The target was the human protein Abitram.

Target sequence: MATEPEAAEPVVPSLVDRYFTRWYKPDVKGKFCEDHCILQHSNRICVITLAESHPVLQSGKTIKSISYQISTNCSRLQNKVSGKFKRGAQFLTELAPLCKIYCSDGEEYTVSSCVRGRLMEVNENILHKPSILQEKPSTEGYIAVVLPKFEESKSITEGLLTQKQYEEVMVKRINATTATS

Starting nanobody, numbered sequentially along the chain: EVQLVESGGGVVQPGGSLRLSCAASGFTGNIDVVYWYRQAAGIERELIARILLGVFTSYVDSVKGRFTISRDNSENTMYLQMNSLRAEDTGLYYCAKIDIYPDDGFEKIWGQGTLVTVSS

Folding the sequences together gives this model.
Amino acid sequence: MATEPEAAEPVVPSLVDRYFTRWYKPDVKGKFCEDHCILQHSNRICVITLAESHPVLQSGKTIKSISYQISTNCSRLQNKVSGKFKRGAQFLTELAPLCKIYCSDGEEYTVSSCVRGRLMEVNENILHKPSILQEKPSTEGYIAVVLPKFEESKSITEGLLTQKQYEEVMVKRINATTATS
Amino acid sequence: EVQLVESGGGVVQPGGSLRLSCAASGFTGNIDVVYWYRQAAGIERELIARILLGVFTSYVDSVKGRFTISRDNSENTMYLQMNSLRAEDTGLYYCAKIDIYPDDGFEKIWGQGTLVTVSS
């Protein structure tokens, strides 16, 4: 008995895929499956997002609140241009925290930059409506926008995975999980 | 000189429409990161609409479906189309745009604002 296959929908590249290259950082800060997706624009600007495998984006996860207050004296919301010797905002290392996500189950997740550069902006809309982060993580639910130094624009991806390499990580996770059980 | 100049504000009845314009000149880098803010009396400036890198538009819930941010093909003029206006939309409307400098710095440049009054 054969079932008729469903007609495949046409694959159309999204606007994101036309203008951005996707890069991935798995297991950020050694936290299993806390994967980030970095959207690199052709003009070198990087948009920091969560990869779809991130625990916050899984079914049944509810976000209670999101905070850009990293420490008592550091808020990514206070990122303002001022000063005679600096034109930009806060400088970020690859491991610099951007925000903390507090889930209703008591879990807390830190989102990191993954990219060296100056913080251009954060997405204030996810503070008001955190569900946007889960509904549209790579578009309206982005975390932050980072401007790498021009001379570092090629080296910032050295520690990041292409989409194909990231898919290999996902396959290895599945195989490791089934092998240990 | 780097400038943003808003225009198109005025007095309009509830349910009416206005189109705000924001003309940019003198920018060193021309990246497509553009904002509209509004400020009601006694309240802090509120981001209401944004274009991120020409790809993503986003809106605060209170204007979603009523306001549309756009630009012309020259990229020197940005617009905010405001439909179905309400009294609570009354305020001073500012555009803002990012400029990038050769030393890898950047700055958010603000206009002086244009007043929108929604009253019967």
């Amino acid at each position: 008995m054969a079932t008729e296959p469903e007609a495949a929908e046409p694959v159309v590249p999204s606007l994101v895929d036309r203008y951005f290259t996707r890069w991935y950082k798995p297991d950020v800060k050694g936290k299993f499956c806390e994967d980030h997706c970095i959207l690199q624009h052709s003009n070198r600007i990087c948009v920091i997002t969560l990869a779809e495998s991130h625990p916050v984006l899984q079914s049944g996860k509810t976000i209670k609140s999101i905070s850009y207050q990293i420490s008592t004296n550091c808020s990514r919301l206070q990122n303002k241009v001022s000063g005679k010797f600096k034109r930009g905002a806060q400088f970020l290392t690859e491991l610099a925290p951007l925000c903390k996500i507090y889930c209703s189950d008591g879990e807390e997740y830190t989102v990191s930059s993954c990219v060296r550069g100056r913080l251009m902006e954060v997405n204030e809309n996810i503070l008001h409506k955190p569900s946007i982060l889960q509904e549209k993580p790579s578009t309206e639910g982005y975390i932050a926008v980072v401007l790498p130094k021009f001379e570092e624009s090629k080296s910032i991806t050295e520690g990041l995975l292409t989409q194909k390499q990231y898919e290999e990580v996902m396959v290895k996770r599945i195989n490791a999980t089934t092998a240990t059980s | 000189e780097v400038q943003l100049v808003e225009s198109g504000g005025g007095v309009v009845q509830p349910g009416g429409s206005l189109r705000l314009s924001c003309a940019a000149s003198g920018f060193t880098g021309n990246i497509d990161v553009v904002y509209w803010y509004r400020q009601a009396a006694g309240i802090e400036r509120e981001l209401i609409a944004r274009i991120l890198l020409g790809v993503f538009t986003s809106y605060v819930d209170s204007v979603k479906g009523r306001f549309t941010i756009s630009r012309d093909n020259s990229e020197n003029t940005m617009y905010l189309q405001m439909n179905s206006l309400r009294a609570e939309d009354t305020g001073l409307y500012y555009c803002a745009k990012i400029d990038i400098y050769p030393d890898d710095g950047f700055e958010k440049i603000w206009g002086q604002g244009t007043l929108v009054t929604v009253s019967s």

All structures and binding changes described here were computed predictions, not measurements.

## Mutant 1: L52M, F106V

The binder's Leu52, in CDR2, lay against target Tyr142 and Val145, while its Phe106, in CDR3, touched target Val81, Ala89, Arg118, Met120 and Leu147. The predicted change in binding was a decrease, so the starting sequence remained the working design.

Met52 kept the leucine's partners and added target Glu121, but Val106 made no lasting contact and the binder shifted. Valine was probably too short to fill the space left by the aromatic ring.

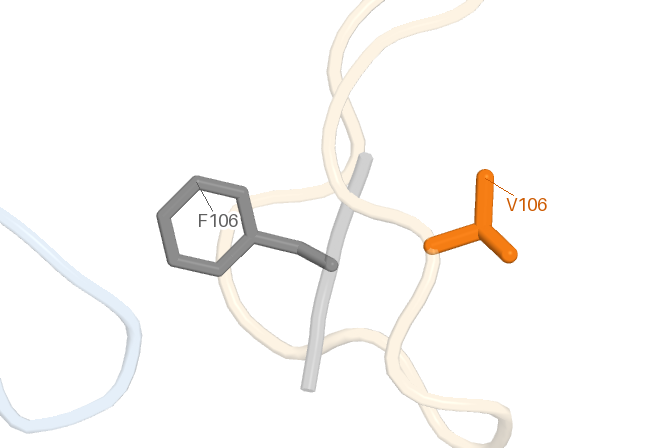
F106V, with the old binder overlaid on the new pose; old side chains are gray, new ones orange and target residues blue, though none is close enough to appear here. Throughout, dashed lines are the polar contacts of just the one model drawn; a bond that most other predictions lack is treated as absent in the text.

## Mutant 2: R50W, D104Q

Binder Arg50 formed a salt bridge with target Glu121 and a hydrogen bond to Tyr142. Binder Asp104 paired with target Arg44 and touched Lys149 and Phe150. Predicted affinity was greatly diminished versus the working design.

The complex could not be modelled reliably, leaving the new contacts unknown. Removing charged partners from both CDR2 and CDR3 was a plausible cause.

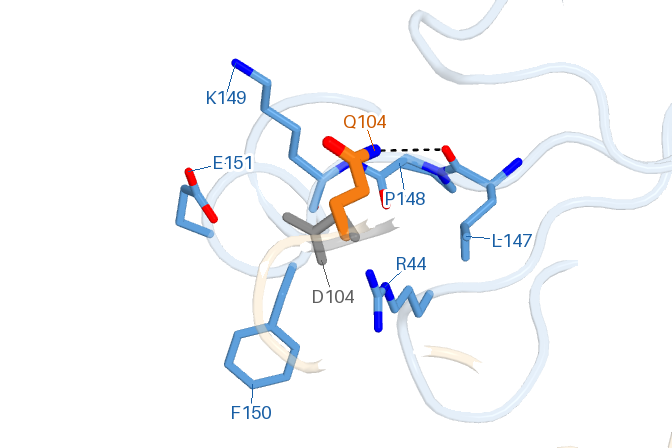
D104Q, with target residues including Arg44, Lys149, Phe150 and Glu151.

## Mutant 3: I100N, F106M

Binder Ile100 rested on target Leu147, part of the largely nonpolar patch covered by binder Phe106. Against the working design, this mutant lost on predicted affinity.

Asn100 only grazed that leucine. Met106 kept target Val81, Arg118 and Met120 and made a backbone hydrogen bond with Ser82, but no longer reached Ala89 or Leu147. Poorer coverage of the patch probably contributed, as may the loss of binder Asp104's salt bridge.

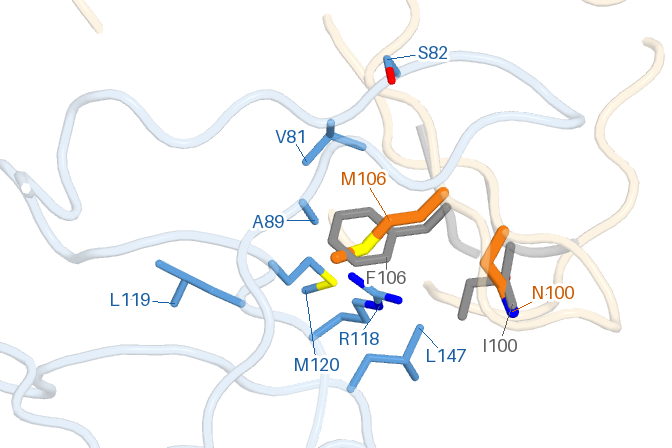
F106M and I100N, with target residues including Val81, Ser82, Met120 and Leu147.

## Mutant 4: F56M, Y101G

Binder Phe56 touched target Val16, Phe20 and Thr139, whereas binder Tyr101 had no consistent partner. The computed verdict was that the edits destabilized binding.

Met56 preserved those contacts, and Gly101 brushed target Phe85. Elsewhere, binder Arg50 lost its salt bridge to target Glu121. Glycine may have loosened CDR3, but the contacts at the edited sites did not explain the decline.

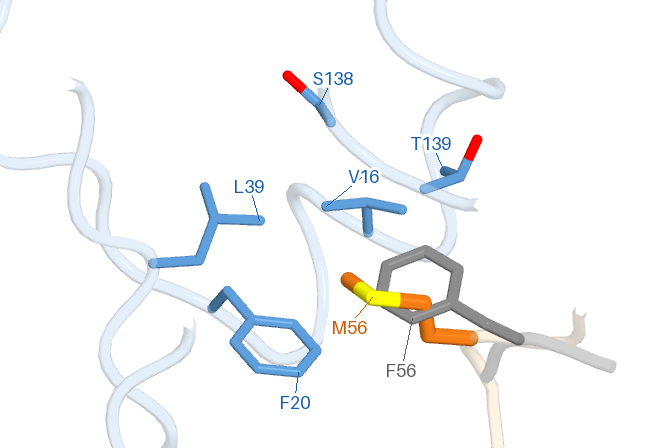
F56M, with target residues including Val16, Phe20 and Thr139.

## Mutant 5: T57R, F106W

Binder Thr57 scarcely reached target Glu140, and binder Phe106 sat on the patch around target Met120. The binder bearing these edits was predicted to underperform the working design.

Arg57 formed no salt bridge with the glutamate. Trp106 added target Phe85 and Leu119 but left Val81, while CDR2 lost contacts with target Val16, Tyr19 and Phe20. The larger ring may have been accommodated at the expense of packing elsewhere.

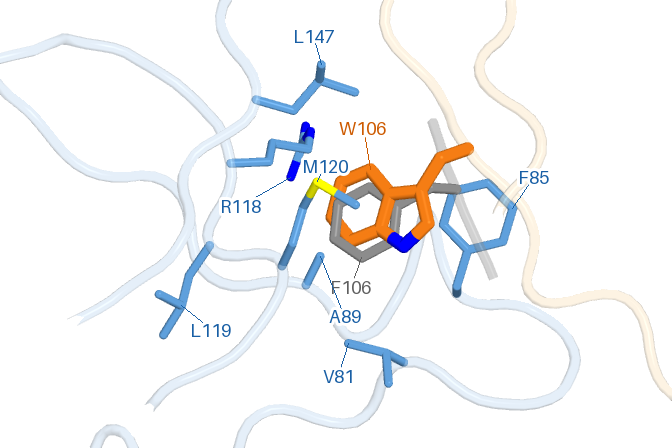
F106W, with target residues including Phe85, Leu119, Met120 and Leu147.

## Mutant 6: R50F, Y101D

Binder Arg50 engaged target Glu121 and Tyr142, while binder Tyr101 made no stable contact. The modelled change in binding was a large decrease.

Phe50 still lay against the target tyrosine but could supply neither the salt bridge nor the hydrogen bond, and binder Tyr35 also lost its bond to target Glu121. A new salt bridge from Asp101 to target Arg87 apparently could not compensate for this disrupted polar network.

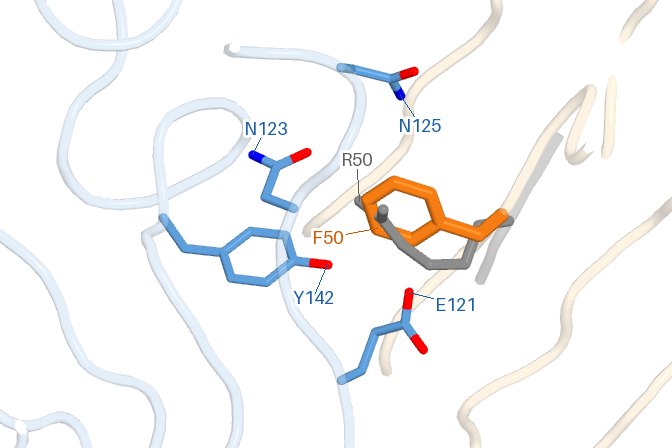
R50F, with target Glu121, Asn123, Asn125 and Tyr142.

## Mutant 7: F56M, T57I, K108R

Binder Phe56 contacted target Val16, Phe20 and Thr139. Binder Thr57 and Lys108 only skimmed target Glu140 and Val81, respectively. Predicted affinity was retained at about the same level, and the edits were not adopted.

Met56 now lay against target Thr139 and Tyr142, while Ile57 and Arg108 remained peripheral. Binder Arg50 lost its hydrogen bond to target Tyr142 but gained a salt bridge with Glu124, so gains and losses may have cancelled.

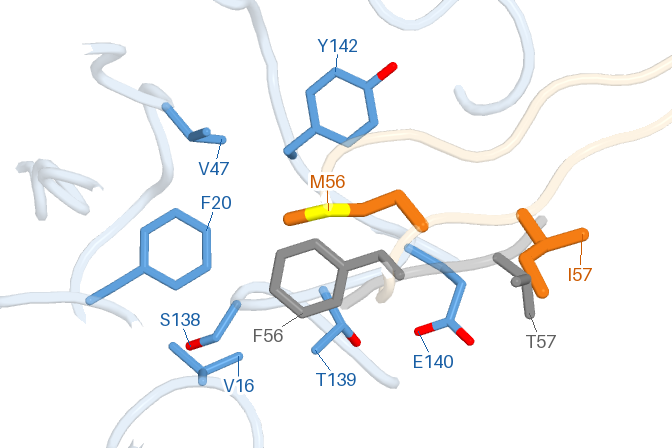
F56M and T57I, with target residues including Phe20, Thr139, Glu140 and Tyr142.

## Mutant 8: V33M, Y101L, K108R

Binder Val33, in CDR1, and Tyr101 had no regular partners, and Lys108 just reached target Val81. Against the working design, this mutant won narrowly on predicted affinity, and all three edits were carried forward.

Met33 lightly touched target Ile45, Met120, Glu121 and Val145. Arg108 brushed target Val81 and Glu121, while Leu101 stayed free. The longer methionine may have filled spare room over a mostly nonpolar surface, although this mutant could not separate the edits.

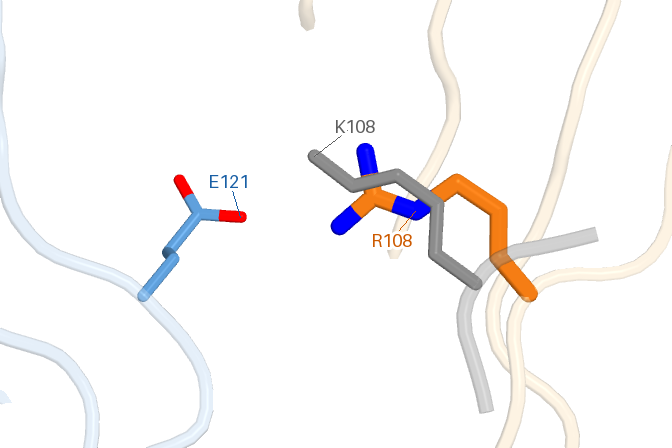
K108R, with target Glu121.

## Mutant 9: D104V, E107F

Binder Asp104 paired with target Arg44, touched Lys149 and accepted a hydrogen bond from the Phe150 backbone. Binder Glu107 had no fixed partner. The edits were computed to be strongly destabilizing for binding.

Val104 instead touched target Phe85, and Phe107 lay against target Gly83 and Lys84. This new packing was probably a poor substitute for a carboxylate beside basic residues.

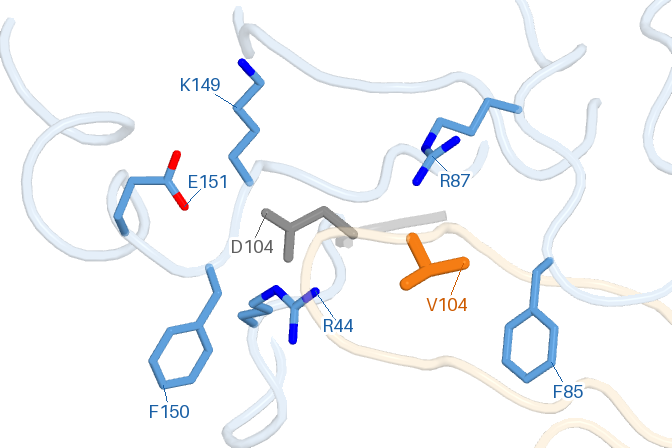
D104V, with target residues including Arg44, Phe85, Lys149 and Phe150.

## Mutant 10: Y35R, D103H

Binder Tyr35 donated a hydrogen bond to target Glu121, and binder Asp103 formed a salt bridge with target Arg87. In the prediction, the binder bearing both edits underperformed the working design.

Arg35 made a salt bridge with the glutamate, while His103 held the target arginine only through a backbone hydrogen bond. The new ion pair may have added too little to offset the loss of the old one.

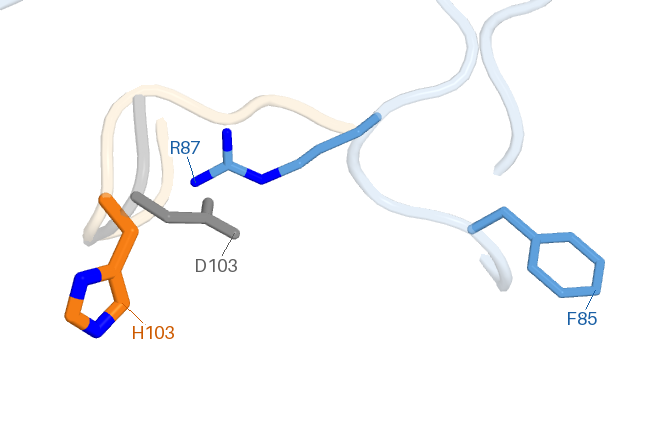
D103H, with target Phe85 and Arg87.

## Mutant 11: D32T, D104I

Binder Asp32 was hydrogen-bonded to target Asn43, and binder Asp104 engaged target Arg44, Lys149 and Phe150. Predicted binding decreased.

Thr32 found no lasting partner. Ile104 touched target Lys86 and made a backbone hydrogen bond to Arg118, while binder Asp103 lost its salt bridge. As with valine, a nonpolar residue at position 104 seemed ill suited to this basic region, though D32T may have shared the cost.

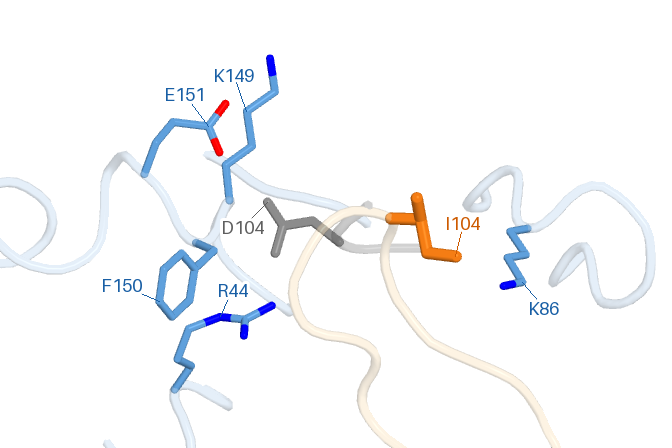
D104I, with target residues including Arg44, Lys86 and Lys149.

## Mutant 12: L101Y, R108K

These edits reversed two from mutant 8. Binder Leu101 had no persistent contact, and Arg108 grazed target Val81 and Glu121. The mutant roughly tied with the working design on predicted affinity, so Leu101 and Arg108 stayed.

Tyr101 lay against target Lys84, and Lys108 brushed target Val81. Because only V33M distinguished this sequence from the start, the tie suggested that Met33 had supplied the earlier small gain.

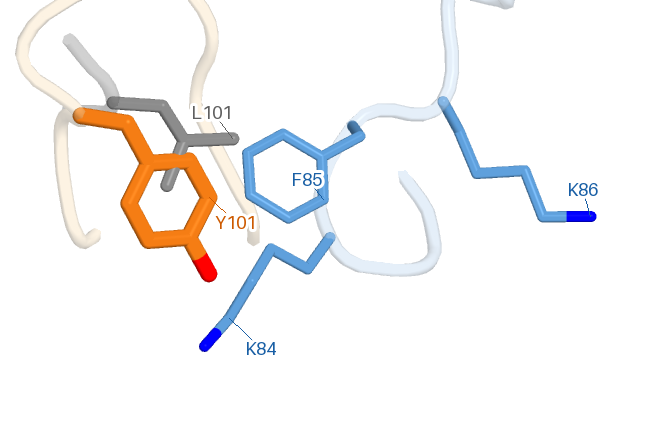
L101Y, with target Lys84, Phe85 and Lys86.

## Mutant 13: L53H, V55I

Binder Leu53 nestled among target Phe20, His41 and Ile45, and binder Val55 touched target Leu15 and Phe20. Modelled affinity was diminished relative to the working design.

His53 gained a hydrogen bond to target Asn43 but lost Ile45, while Ile55 extended to target Val16 and Tyr19. A polar ring probably fitted the leucine's site less well, and the added contacts did not rescue the pair.

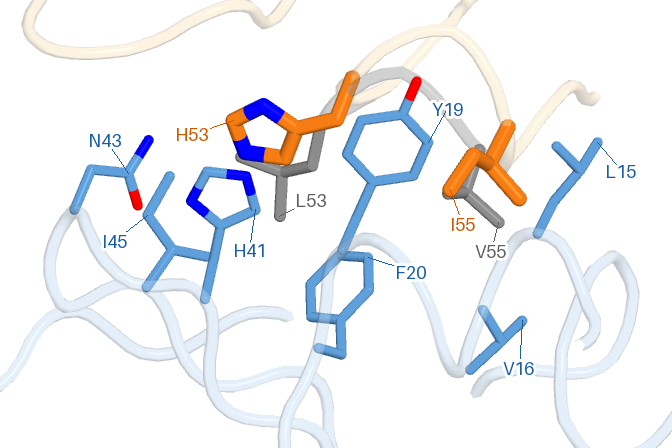
L53H and V55I, with target residues including Tyr19, Phe20, His41, Asn43 and Ile45.

## Mutant 14: L52I, F56M

In the working design, binder Leu52 touched target Glu121 and Tyr142, and binder Phe56 touched target Phe20, Leu39, Val47, Thr139 and Tyr142. The predicted verdict was a slight stabilization of binding, and both edits were kept.

Ile52 made only light contacts, and Met56 retained all the ring's partners except Leu39. These contacts offered no clear explanation. F56M had now accompanied a loss, a tie and a gain, suggesting that its context mattered.

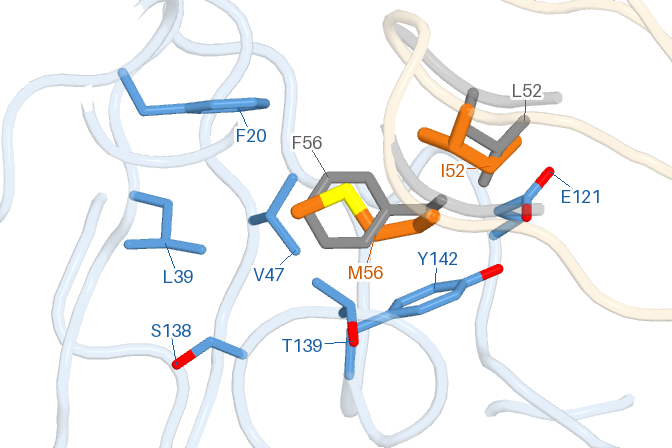
F56M and L52I, with target residues including Phe20, Val47, Glu121 and Tyr142.

## Mutant 15: G29S, V34I, P102D

None of the binder's Gly29, Val34 and Pro102 was in sustained contact with the target. The binder bearing these edits outperformed the working design in predicted binding and replaced it.

The new residues also lacked stable contacts, although binder Ile31 now touched target Asn43. An indirect effect on the shape of CDR1 or CDR3 was possible, but no single edit could be credited.

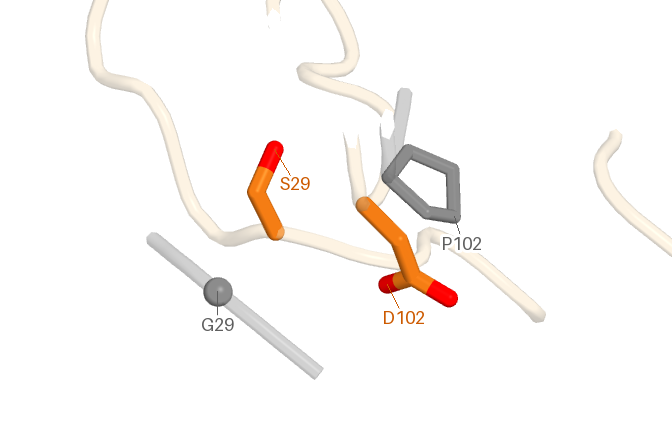
P102D and G29S, with no target residue near enough to be drawn.

## Mutant 16: M56I, T57I

Binder Met56 lay against target Phe20, Val47, Thr139 and Tyr142, and binder Thr57 skimmed target Glu140. The computed change in binding was a slight increase, and both edits entered the working design.

Ile56 kept all those partners but Phe20, and Ile57 remained marginal. The binder's framework residue Lys64 regained a salt bridge with target Glu140. The isoleucines may have subtly repositioned CDR2 and the adjoining framework.

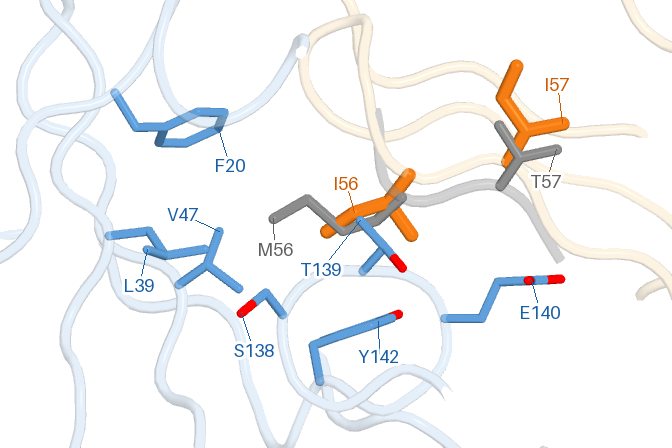
M56I and T57I, with target residues including Val47, Thr139, Glu140 and Tyr142.

## Mutant 17: I56T, D104W

Binder Ile56 touched target Val47, Thr139 and Tyr142. Binder Asp104 by now paired with target Arg118 and rested on Lys149. Predicted affinity fell below that of the working design.

Thr56 hydrogen-bonded to the backbone of target Thr139 but lost Val47. Trp104 lay against target Phe91, Arg118 and Lys149 without a salt bridge. Reduced nonpolar packing at one site and lost charge at the other could both have contributed.

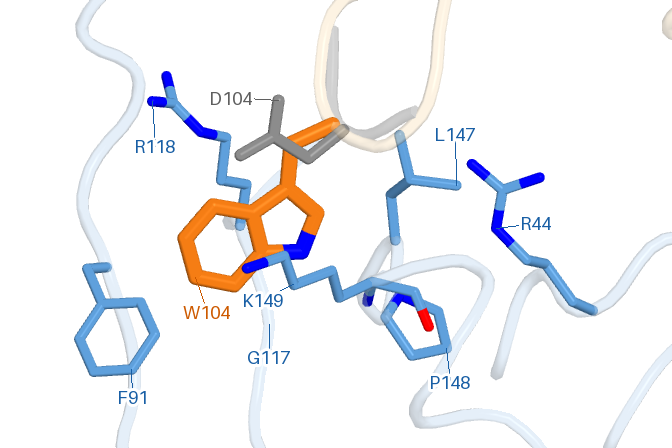
D104W, with target residues including Phe91, Arg118 and Lys149.

## Mutant 18: L53W, I98Y, D103I

Binder Leu53 contacted target Phe20, His41 and Ile45, and binder Ile98 grazed target Met120. Binder Asp103 made a backbone hydrogen bond to target Arg44 and lay near the like-charged Glu151. Against the working design, this mutant lost heavily on predicted affinity and was set aside.

Trp53 lost target Ile45, Tyr98 bonded to the backbone of target Met120, and Ile103 kept the backbone bond while adding target Phe150. Binder Asp104 lost its salt bridge. The extra bulk may have disturbed the fit of both loops.

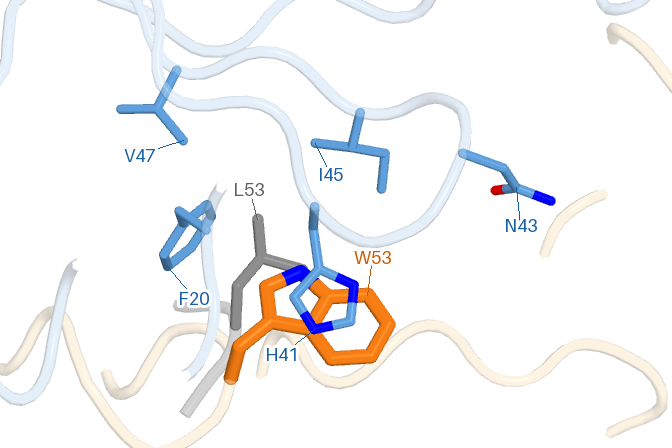
L53W, with target residues including Phe20, His41 and Ile45.

## The resulting design and its lessons

Mutant 16 was the best design overall, with a confidently modelled interface and far better predicted binding than the start. It carried G29S, V33M, V34I, L52I, F56I, T57I, Y101L, P102D and K108R.

Final sequence: EVQLVESGGGVVQPGGSLRLSCAASGFTSNIDMIYWYRQAAGIERELIARIILGVIISYVDSVKGRFTISRDNSENTMYLQMNSLRAEDTGLYYCAKIDILDDDGFERIWGQGTLVTVSS

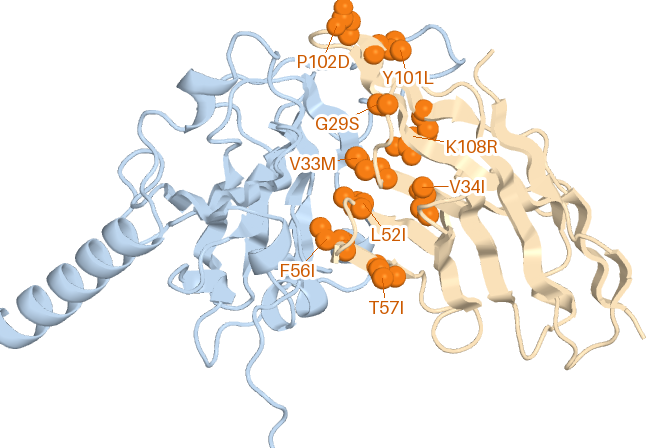
The final complex, with the target pale blue, the binder pale orange and side chains that differ from the start shown as orange spheres.

The predictions favored a polar network around target Glu121, supplied in the final design by binder Tyr35, Arg50 and Arg108. Arg50 also engaged target Glu124 and Tyr142, and both mutants lacking it fared far worse. Aspartate was favored at binder position 104, where it paired with target Arg44 or Arg118, and every mutant replacing it lost ground. Binder Lys64 added a salt bridge to target Glu140.

Around these charges, the predictions favored nonpolar side chains of suitable size. Binder Phe106, Ile100 and Met33 together covered target Met120 and Leu147. Binder Leu53 and Val55 covered the surface around target Phe20, and isoleucines at 52 and 56 met target Tyr142.

Because edits came in groups, preferences at single positions remain inferences. On that basis, the predictions favored keeping the charges at binder positions 50 and 104, avoiding smaller or larger replacements for Phe106, and keeping polar or bulky residues out of position 53. The gains came from modest hydrophobic adjustments and from loop positions with little direct contact, with the main anchors left in place.